The starting design is a 91-residue minibinder that rests its second and third helices against a largely helical patch of a MarR-family transcriptional regulator.

Target: MDAEGNEKTMESLLRLDQQICFALYGAAHAFTRAYKPLLDPIGLTYPQYLVMMALWEKETSTVKALGEMLGLDSGTLSPLLKRLEHAGLITRKRGTVDERQVLVALTPKGADLKKEGVKIMAAIGGATGCGLEELAQLRDQVNALKEGLSRP

Starting binder: SKRERLLKKALKIVEILLENADDSQAIRIKRLRSDIRIFLNSDVGDGSLKALVDLEFVKSALEKLFENSDNVSDEAKDALKDFKKEFKKFQ

Predicted starting complex, target first:
């Protein structure tokens, strides 16, 4: 390889289309854009939908537990919960045993959205053009990458 | 069952699409075919949430394949229209 070949190889490594971080950044935004037209009719943004998905799994939780599950700090999570409560989808109240804890529970209206939420998830999955096994493998690979970056 | 009938209709659509697919489209179509076959082998009742999820996935995947395909036959278009009509009744 001549010096010109080495220089072109270094320049190609600096391109955006060679960056895994940019690919993941773009995929996250593509999911957000794909979800929006399906979520708008039920009055949810994508972050609100993720909160609802966690609650459909457990029905009740603490704000602390939701933050841990979603990887969100209180500054991000509290406004989302306030908007969901205003929409009548959840309730928040202080714990009776430990008043420092805030309990979050689905209302009947919030619970009733689960069927629509699951249909939206299925529709997005189908729209990827990927098979189910392929999607599961991709999820596991991305989670492993995320885990590696989070280690001290 | 109604679910099985819908999945068999979807399988027929997939086979029609494969007849004229290029290599990249064929890979995507075959992946959907595999998923439909897995769903057909599952012991799932018509009234379950899983039946609805599986059919919604298939419907959306079919719509995506049609959106990305050139010169889709009238046979395939009619079959998709029929599938969608029957799925609406299932819901």
């Amino acid at each position: 390889m001549d010096a010109e070949g080495n220089e072109k190889t270094m320049e190609s490594l600096l391109r955006l289309d060679q960056q895994i971080c940019f690919a993941l950044y773009g995929a996250a935004h593509a999911f957000t854009r794909a979800y929006k037209p399906l979520l708008d009719p039920i009055g949810l943004t994508y972050p609100q939908y993720l909160v609802m998905m966690a609650l459909w799994e457990k029905e009740t939780s603490t704000v602390k537990a939701l933050g841990e599950m979603l990887g969100l700090d209180s500054g991000t999570l509290s406004p989302l919960l306030k908007r969901l409560e205003h929409a009548g989808l959840i309730t928040r109240k202080r714990g009776t045993v430990d008043e420092r804890q805030v309990l979050v529970a689905l209302t009947p209206k919030g619970a009733d959205l689960k069927k629509e939420g699951v249909k939206i998830m299925a529709a997005i999955g189908g729209a990827t053009g990927c098979g189910l096994e392929e999607l599961a493998q991709l999820r596991d690979q991305v989670n492993a990458l995320k885990e590696g970056l989070s280690r001290p | 069952s109604k679910r099985e009938r819908l999945l068999k209709k979807a399988l027929k659509i997939v086979e029609i699409l494969l007849e004229n697919a290029d290599d990249s489209q064929a890979i995507r179509i075959k992946r959907l075919r595999s998923d439909i076959r897995i769903f057909l082998n599952s012991d799932v009742g018509d009234g379950s949430l899983k039946a609805l999820v599986d059919l919604e996935f298939v419907k959306s995947a079919l719509e995506k394949l049609f959106e990305n395909s050139d010169n889709v036959s009238d046979e395939a278009k009619d079959a998709l229209k029929d599938f969608k009509k029957e799925f609406k009744k299932f819901q």

From binder helix 2, Arg31 forms a salt bridge with target Glu134, Asp35 hydrogen-bonds to the backbone of target Leu132, and Phe39 meets the same leucine. Along helix 3, Leu49, Leu52, Val53, Glu56, Phe57, Ser60, Ala61 and Lys64 follow the target from Lys115 to Ala127, a stretch rich in alanine and glycine. All structures and binding outcomes here come from computation rather than experiment. Substitutions are in the binder, and each variant is built on and compared with the running best, initially the starting design.

Asp35→Gly + Glu56→Asp + Gln91→Ser reads as a large loss in predicted affinity. No reliable pose emerges. Glycine cannot make Asp35's side-chain hydrogen bond, and aspartate has less reach toward target Lys119, Ala122 and Ala123, so either may contribute. Gln91 only grazed Lys119.

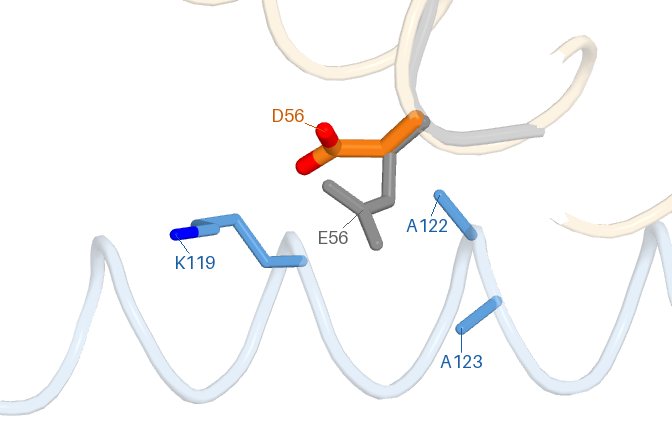
Glu56→Asp overlaid on the earlier pose, with the old side chain gray, the new one orange and target Lys119, Ala122 and Ala123 blue. Only one of the repeated predictions is pictured each time, with dashes for its possible hydrogen bonds; the discussion ignores those that don't recur across predictions.

For the Leu52→Glu + Leu62→His + Ser69→Ala + Lys89→Ala variant, predicted affinity declines steeply. The model cannot place the binder with confidence. Only Leu52 had steady target contacts, with Lys115 and Lys119, but the other substitutions could affect the binder's own fold.

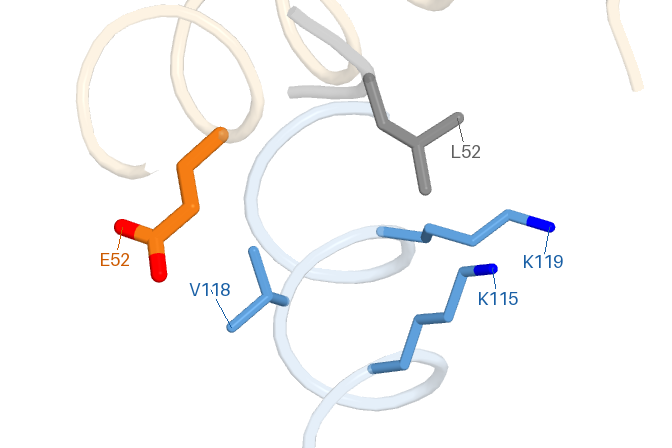
Leu52→Glu overlaid on the earlier pose, beside target Lys115, Val118 and Lys119.

Provided Arg28→Lys + Val53→Ala + Ser60→Ala + Ala61→Ser are present, the binder's hold is predicted to tighten. Ala60 gives up serine's hydrogen bonds to the target backbone but stays against Ala123 and Gly126. Ala53 and Ser61 touch the target more lightly than their predecessors, Lys28 skims Gly129 as arginine did, and Leu49 shifts from target Val118 to Lys114. These contacts do not explain the gain. The variant becomes the running best.

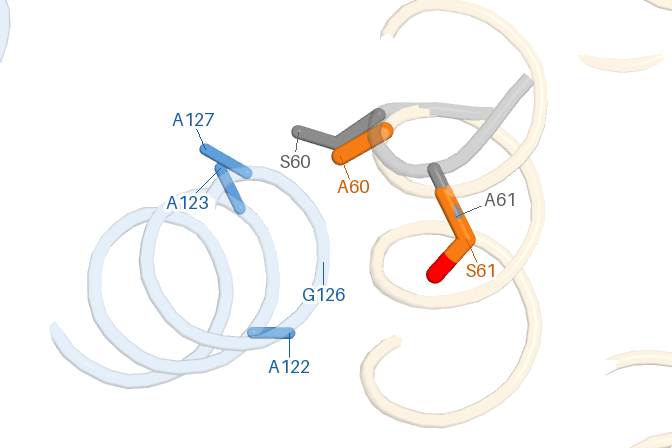
Ser60→Ala and Ala61→Ser facing target Ala122, Ala123, Gly126 and Ala127.

The reading on Asp35→Trp + Leu49→Trp + Ala53→Ile + Phe57→Leu is a large computed loss in affinity. Placement becomes uncertain. The bulkier residues may crowd the interface, while the hydrogen bond from Asp35 and the ring that covered target Gly125, Gly126 and Leu132 are both removed.

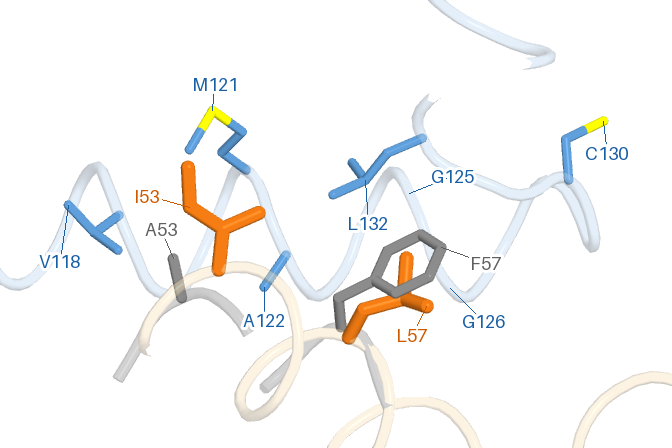
Phe57→Leu and Ala53→Ile near target Val118, Ala122, Gly125, Gly126 and Leu132.

For Asp35→Met + Phe57→Ile + Ala60→Tyr + Ser61→Asn, modelled affinity falls sharply. The binder adopts a different pose, with Ile57 against target Thr76, Pro79 and Leu80, Tyr60 against Arg83, and Met35 brushing Pro79. The move suggests that these side chains together no longer suit the original site.

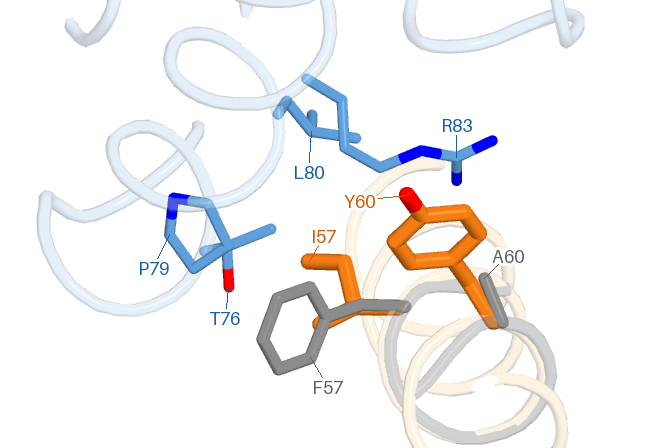
Phe57→Ile and Ala60→Tyr beside target Thr76, Pro79, Leu80 and Arg83, with the old binder overlaid on the new pose.

With Lys28→Leu + Asp35→Asn + Ala53→Asp + Phe57→Trp present, the hold is expected to loosen greatly. No dependable complex is found. Asparagine keeps aspartate's shape without its charge, Asp53 puts a charge near nonpolar target Val118 and Ala122, and tryptophan may overfill the space Phe57 occupied.

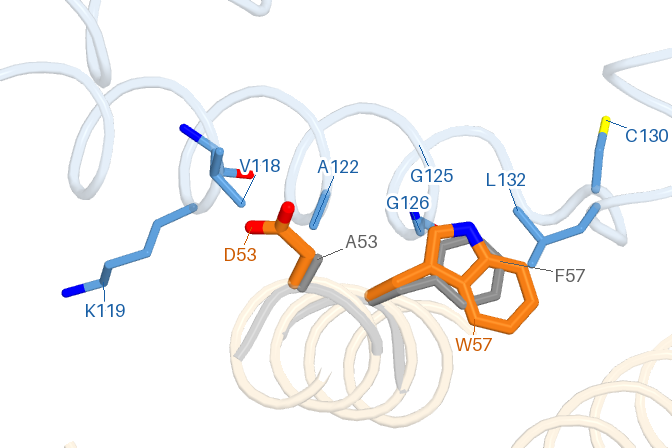
Phe57→Trp and Ala53→Asp overlaid on the earlier pose, near target Val118, Ala122, Gly126 and Leu132.

Leu52→Val + Ala53→Asp + Glu56→Gly + Phe57→Met comes out as a large predicted loss. The pose is unresolved. Valine and glycine offer less surface to target Lys119 and its neighbours, glycine tends to destabilize helices, and methionine lacks the flat face that lay over the target's glycines.

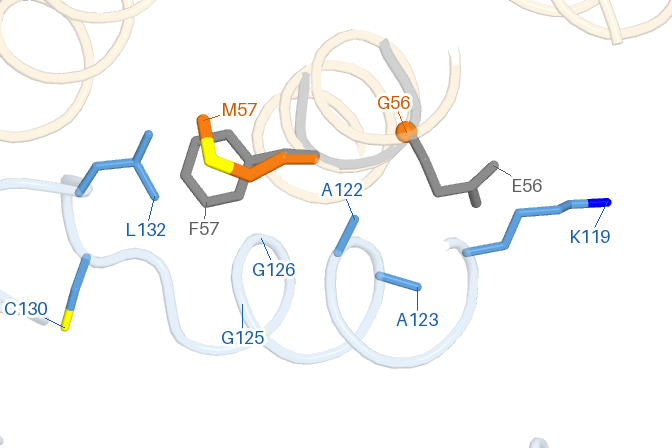
Phe57→Met and Glu56→Gly overlaid on the earlier pose, near target Lys119, Ala122, Ala123, Gly126 and Leu132.

For Lys28→Met + Asp35→Ile + Leu49→Thr + Leu52→Met, computed affinity drops markedly. The binder has no trustworthy position. Isoleucine's side chain cannot hydrogen-bond to the Leu132 backbone, and threonine is shorter and more polar than the leucine that met target Lys114 and Lys115.

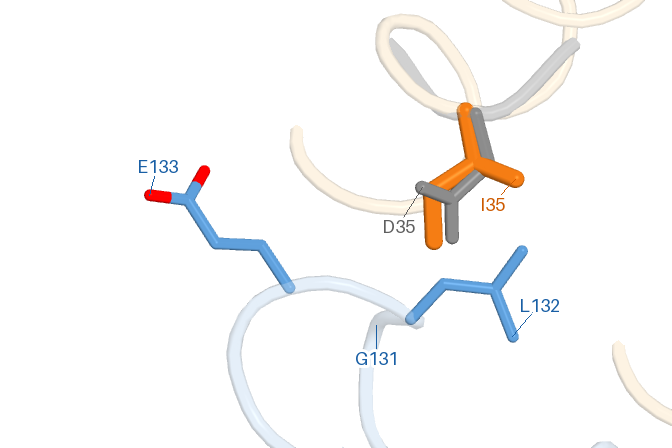
Asp35→Ile overlaid on the earlier pose, beside target Gly131, Leu132 and Glu133.

Given Lys28→Leu + Leu52→Arg + Phe57→His, the predicted hold loosens severely. Docking is again uncertain. Arg52 would bring positive charge toward target Lys115 and Lys119, and His57 would set a polar ring against Leu132. Both are plausible costs.

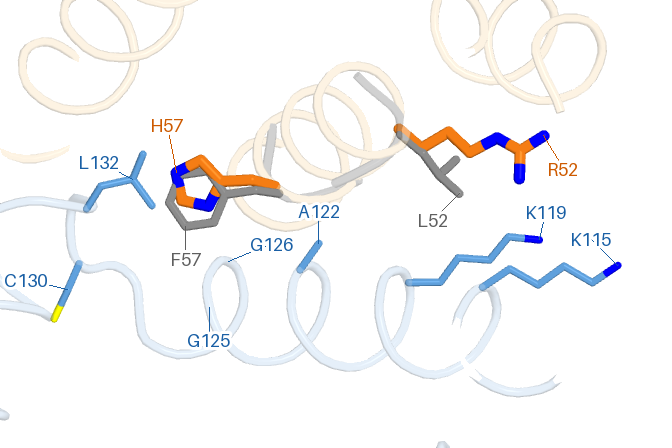
Phe57→His and Leu52→Arg near target Lys115, Lys119, Gly125, Gly126 and Leu132.

The reading on Arg31→Phe + Gly45→Glu + Leu52→Glu + Ala60→Asn is a large loss in expected affinity. No arrangement is convincing. Phe31 cannot keep the salt bridge to target Glu134, and Asn60 brings an amide to the nonpolar surface at Ala123. Replacing Gly45 might also strain its loop.

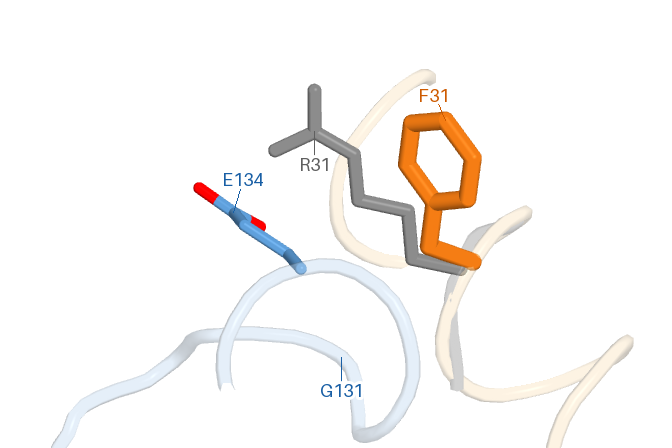
Arg31→Phe overlaid on the earlier pose, beside target Gly131 and Glu134.

For Ile27→Arg + Asp54→Phe, predicted affinity declines. Neither position had a steady target contact before, and Arg27 still has none. Phe54 now reaches target Leu132, but binder Phe39 loses it, suggesting that one ring displaces the other. Glu56 also leaves Ala122 and Ala123. New contacts from Leu49 to Val118 and Gln91 to Lys119 apparently do not compensate.

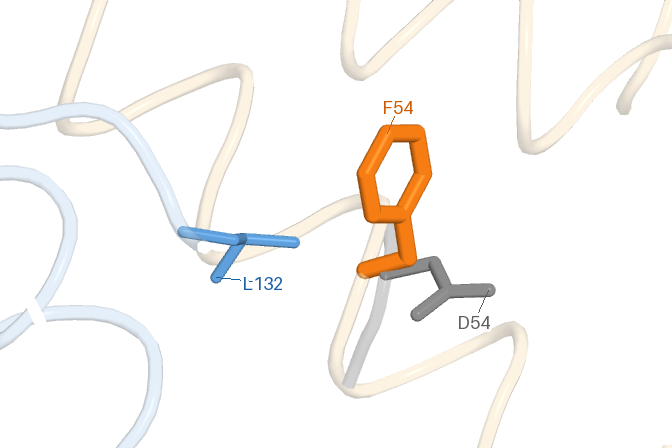
Asp54→Phe beside target Leu132.

Provided Leu52→Glu + Glu56→Ile are present, the modelled hold tightens. Glu52 leaves target Lys115 but forms a salt bridge with Lys119. Ile56 meets Lys119, Ala122 and Ala123 as glutamate did, now with hydrocarbon suited to alanine methyl groups. Leu49 moves off Lys114 onto Val118 and Lys119, and Arg31 lies more closely along Glu134. Glu52 also appeared in earlier losing variants, so its value probably depends on the accompanying changes. This pair is carried into the running best.

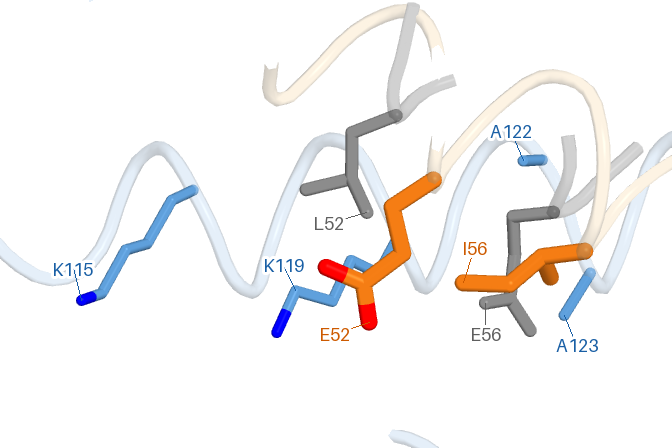
Glu56→Ile and Leu52→Glu facing target Lys115, Lys119, Ala122 and Ala123.

Lys28→Leu + Lys64→Val reads as a large loss in computed affinity. Leu28 still skims target Gly129, and Val64 meets Ala127 and Gly129 as lysine did, so the contacts offer no explanation. Losing positive charge near the target's acidic Glu133 and Glu134 is one possibility.

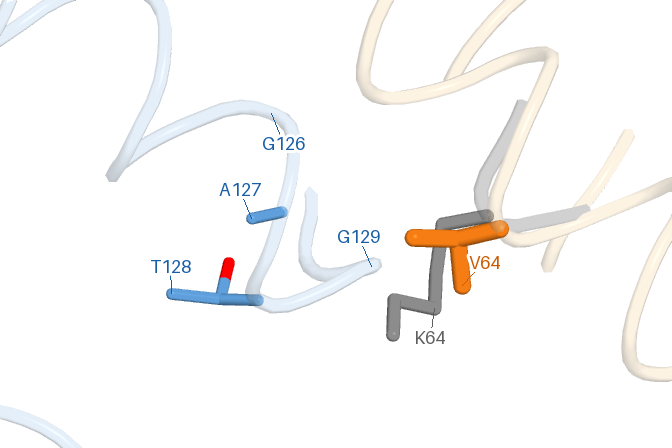
Lys64→Val beside target Gly126, Ala127, Thr128 and Gly129.

For Leu49→Gln + Glu52→Pro + Ala60→Lys, expected affinity declines sharply. Gln49 keeps target Lys115 but loses Val118 and Lys119. Pro52 forfeits the salt bridge and may distort helix 3. Lys60 keeps alanine's partners, Ala123 and Gly126, so the visible damage lies around Lys119.

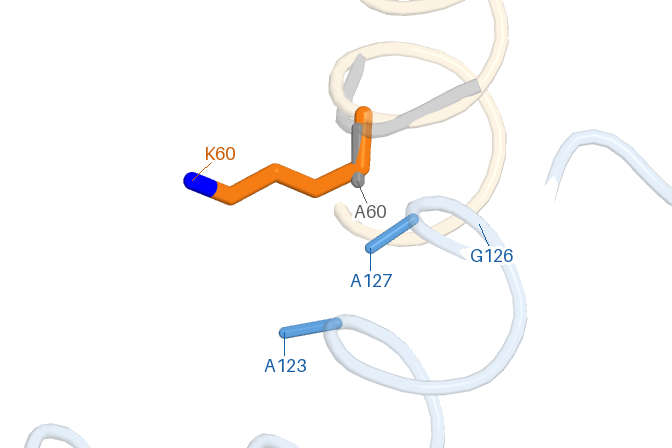
Ala60→Lys beside target Ala123, Gly126 and Ala127.

With Asp35→Ile + Ile56→Asp present, the hold is predicted to loosen greatly. The model settles on no credible pose. The pair reverses the chemistry at both sites, placing hydrocarbon at the Leu132 backbone and a charge against target Ala122 and Ala123.

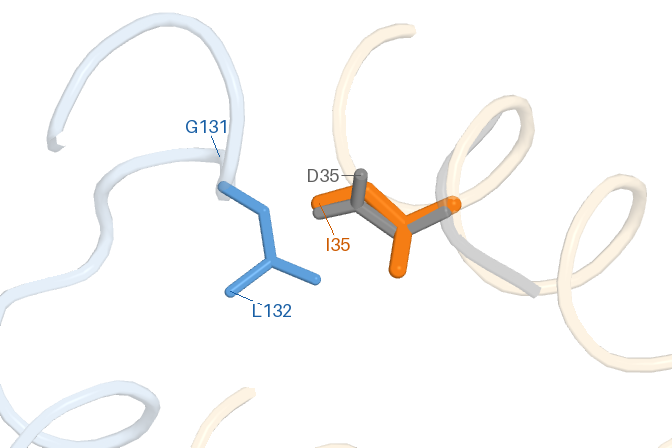
Asp35→Ile overlaid on the earlier pose, beside target Gly131 and Leu132.

The reading on Leu49→Pro + Phe57→Leu is a large predicted loss. Pro49 falls away from target Lys115, Val118 and Lys119. Leu57 retains Ala122 and Leu132 but no longer covers Gly125 and Gly126. Glycines leave the helix backbone exposed, and a flat ring probably fits there better than a branched chain.

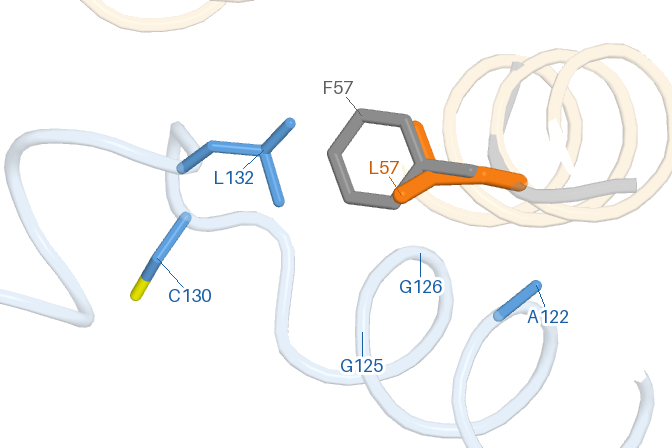
Phe57→Leu facing target Ala122, Gly125, Gly126 and Leu132.

For Arg31→Tyr + Ser34→Lys + Ala60→Trp, predicted affinity improves. Tyr31 loses arginine's salt bridge but lies against target Gly131 and Glu134, while binder Lys28 takes over the pairing with Glu134. Lys34 forms a salt bridge with Glu133, where serine had no steady contact. Trp60 keeps Ala123 and Gly126 and extends to Ala127 and Leu38. Better charge pairing and wider nonpolar coverage may both contribute. The variant becomes the running best.

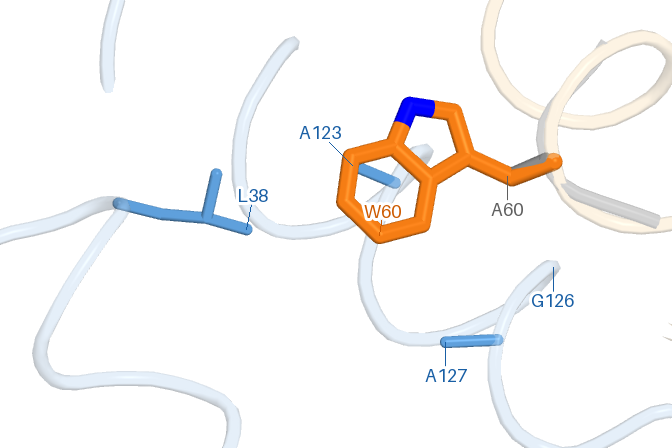
Ala60→Trp against target Leu38, Ala123, Gly126 and Ala127.

This last variant is the best overall, with a confidently modelled interface and far better predicted binding than the start. It carries Arg28→Lys + Arg31→Tyr + Ser34→Lys + Leu52→Glu + Val53→Ala + Glu56→Ile + Ser60→Trp + Ala61→Ser.

Final binder: SKRERLLKKALKIVEILLENADDSQAIKIKYLRKDIRIFLNSDVGDGSLKAEADLIFVKWSLEKLFENSDNVSDEAKDALKDFKKEFKKFQ

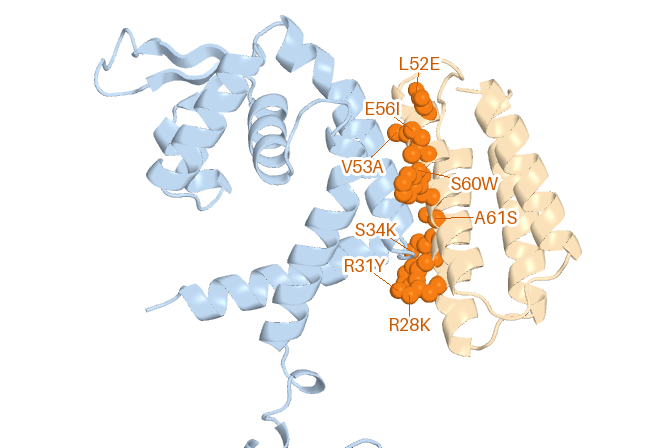
The whole final complex, with the target pale blue, the binder pale orange and side chains that differ from the start as orange spheres.

Because no substitution was tested alone, the preferences of individual positions are inferences. The predictions favor nonpolar cover along the target helix: binder Leu49 at Val118, Ile56 at Ala122 and Ala123, Phe57 across Gly125, Gly126 and Leu132, and Trp60 reaching Leu38. Bulk at position 60 is not sufficient, since tyrosine and lysine there belonged to losing variants. Around this strip they favor complementary polar groups: Glu52 for target Lys119, Lys28 and Lys34 for Glu134 and Glu133, and Asp35 for the Leu132 backbone. Tyr31, Phe39 and Lys64 complete the edges.

The predictions argue against replacing Asp35, Leu49 or Phe57, since every variant that did so lost heavily, as did those with a nonpolar residue at 28. They also disfavor proline in helix 3, aspartate at 53 or 56, positive charge at 52, and an extra ring competing with Phe39 for target Leu132.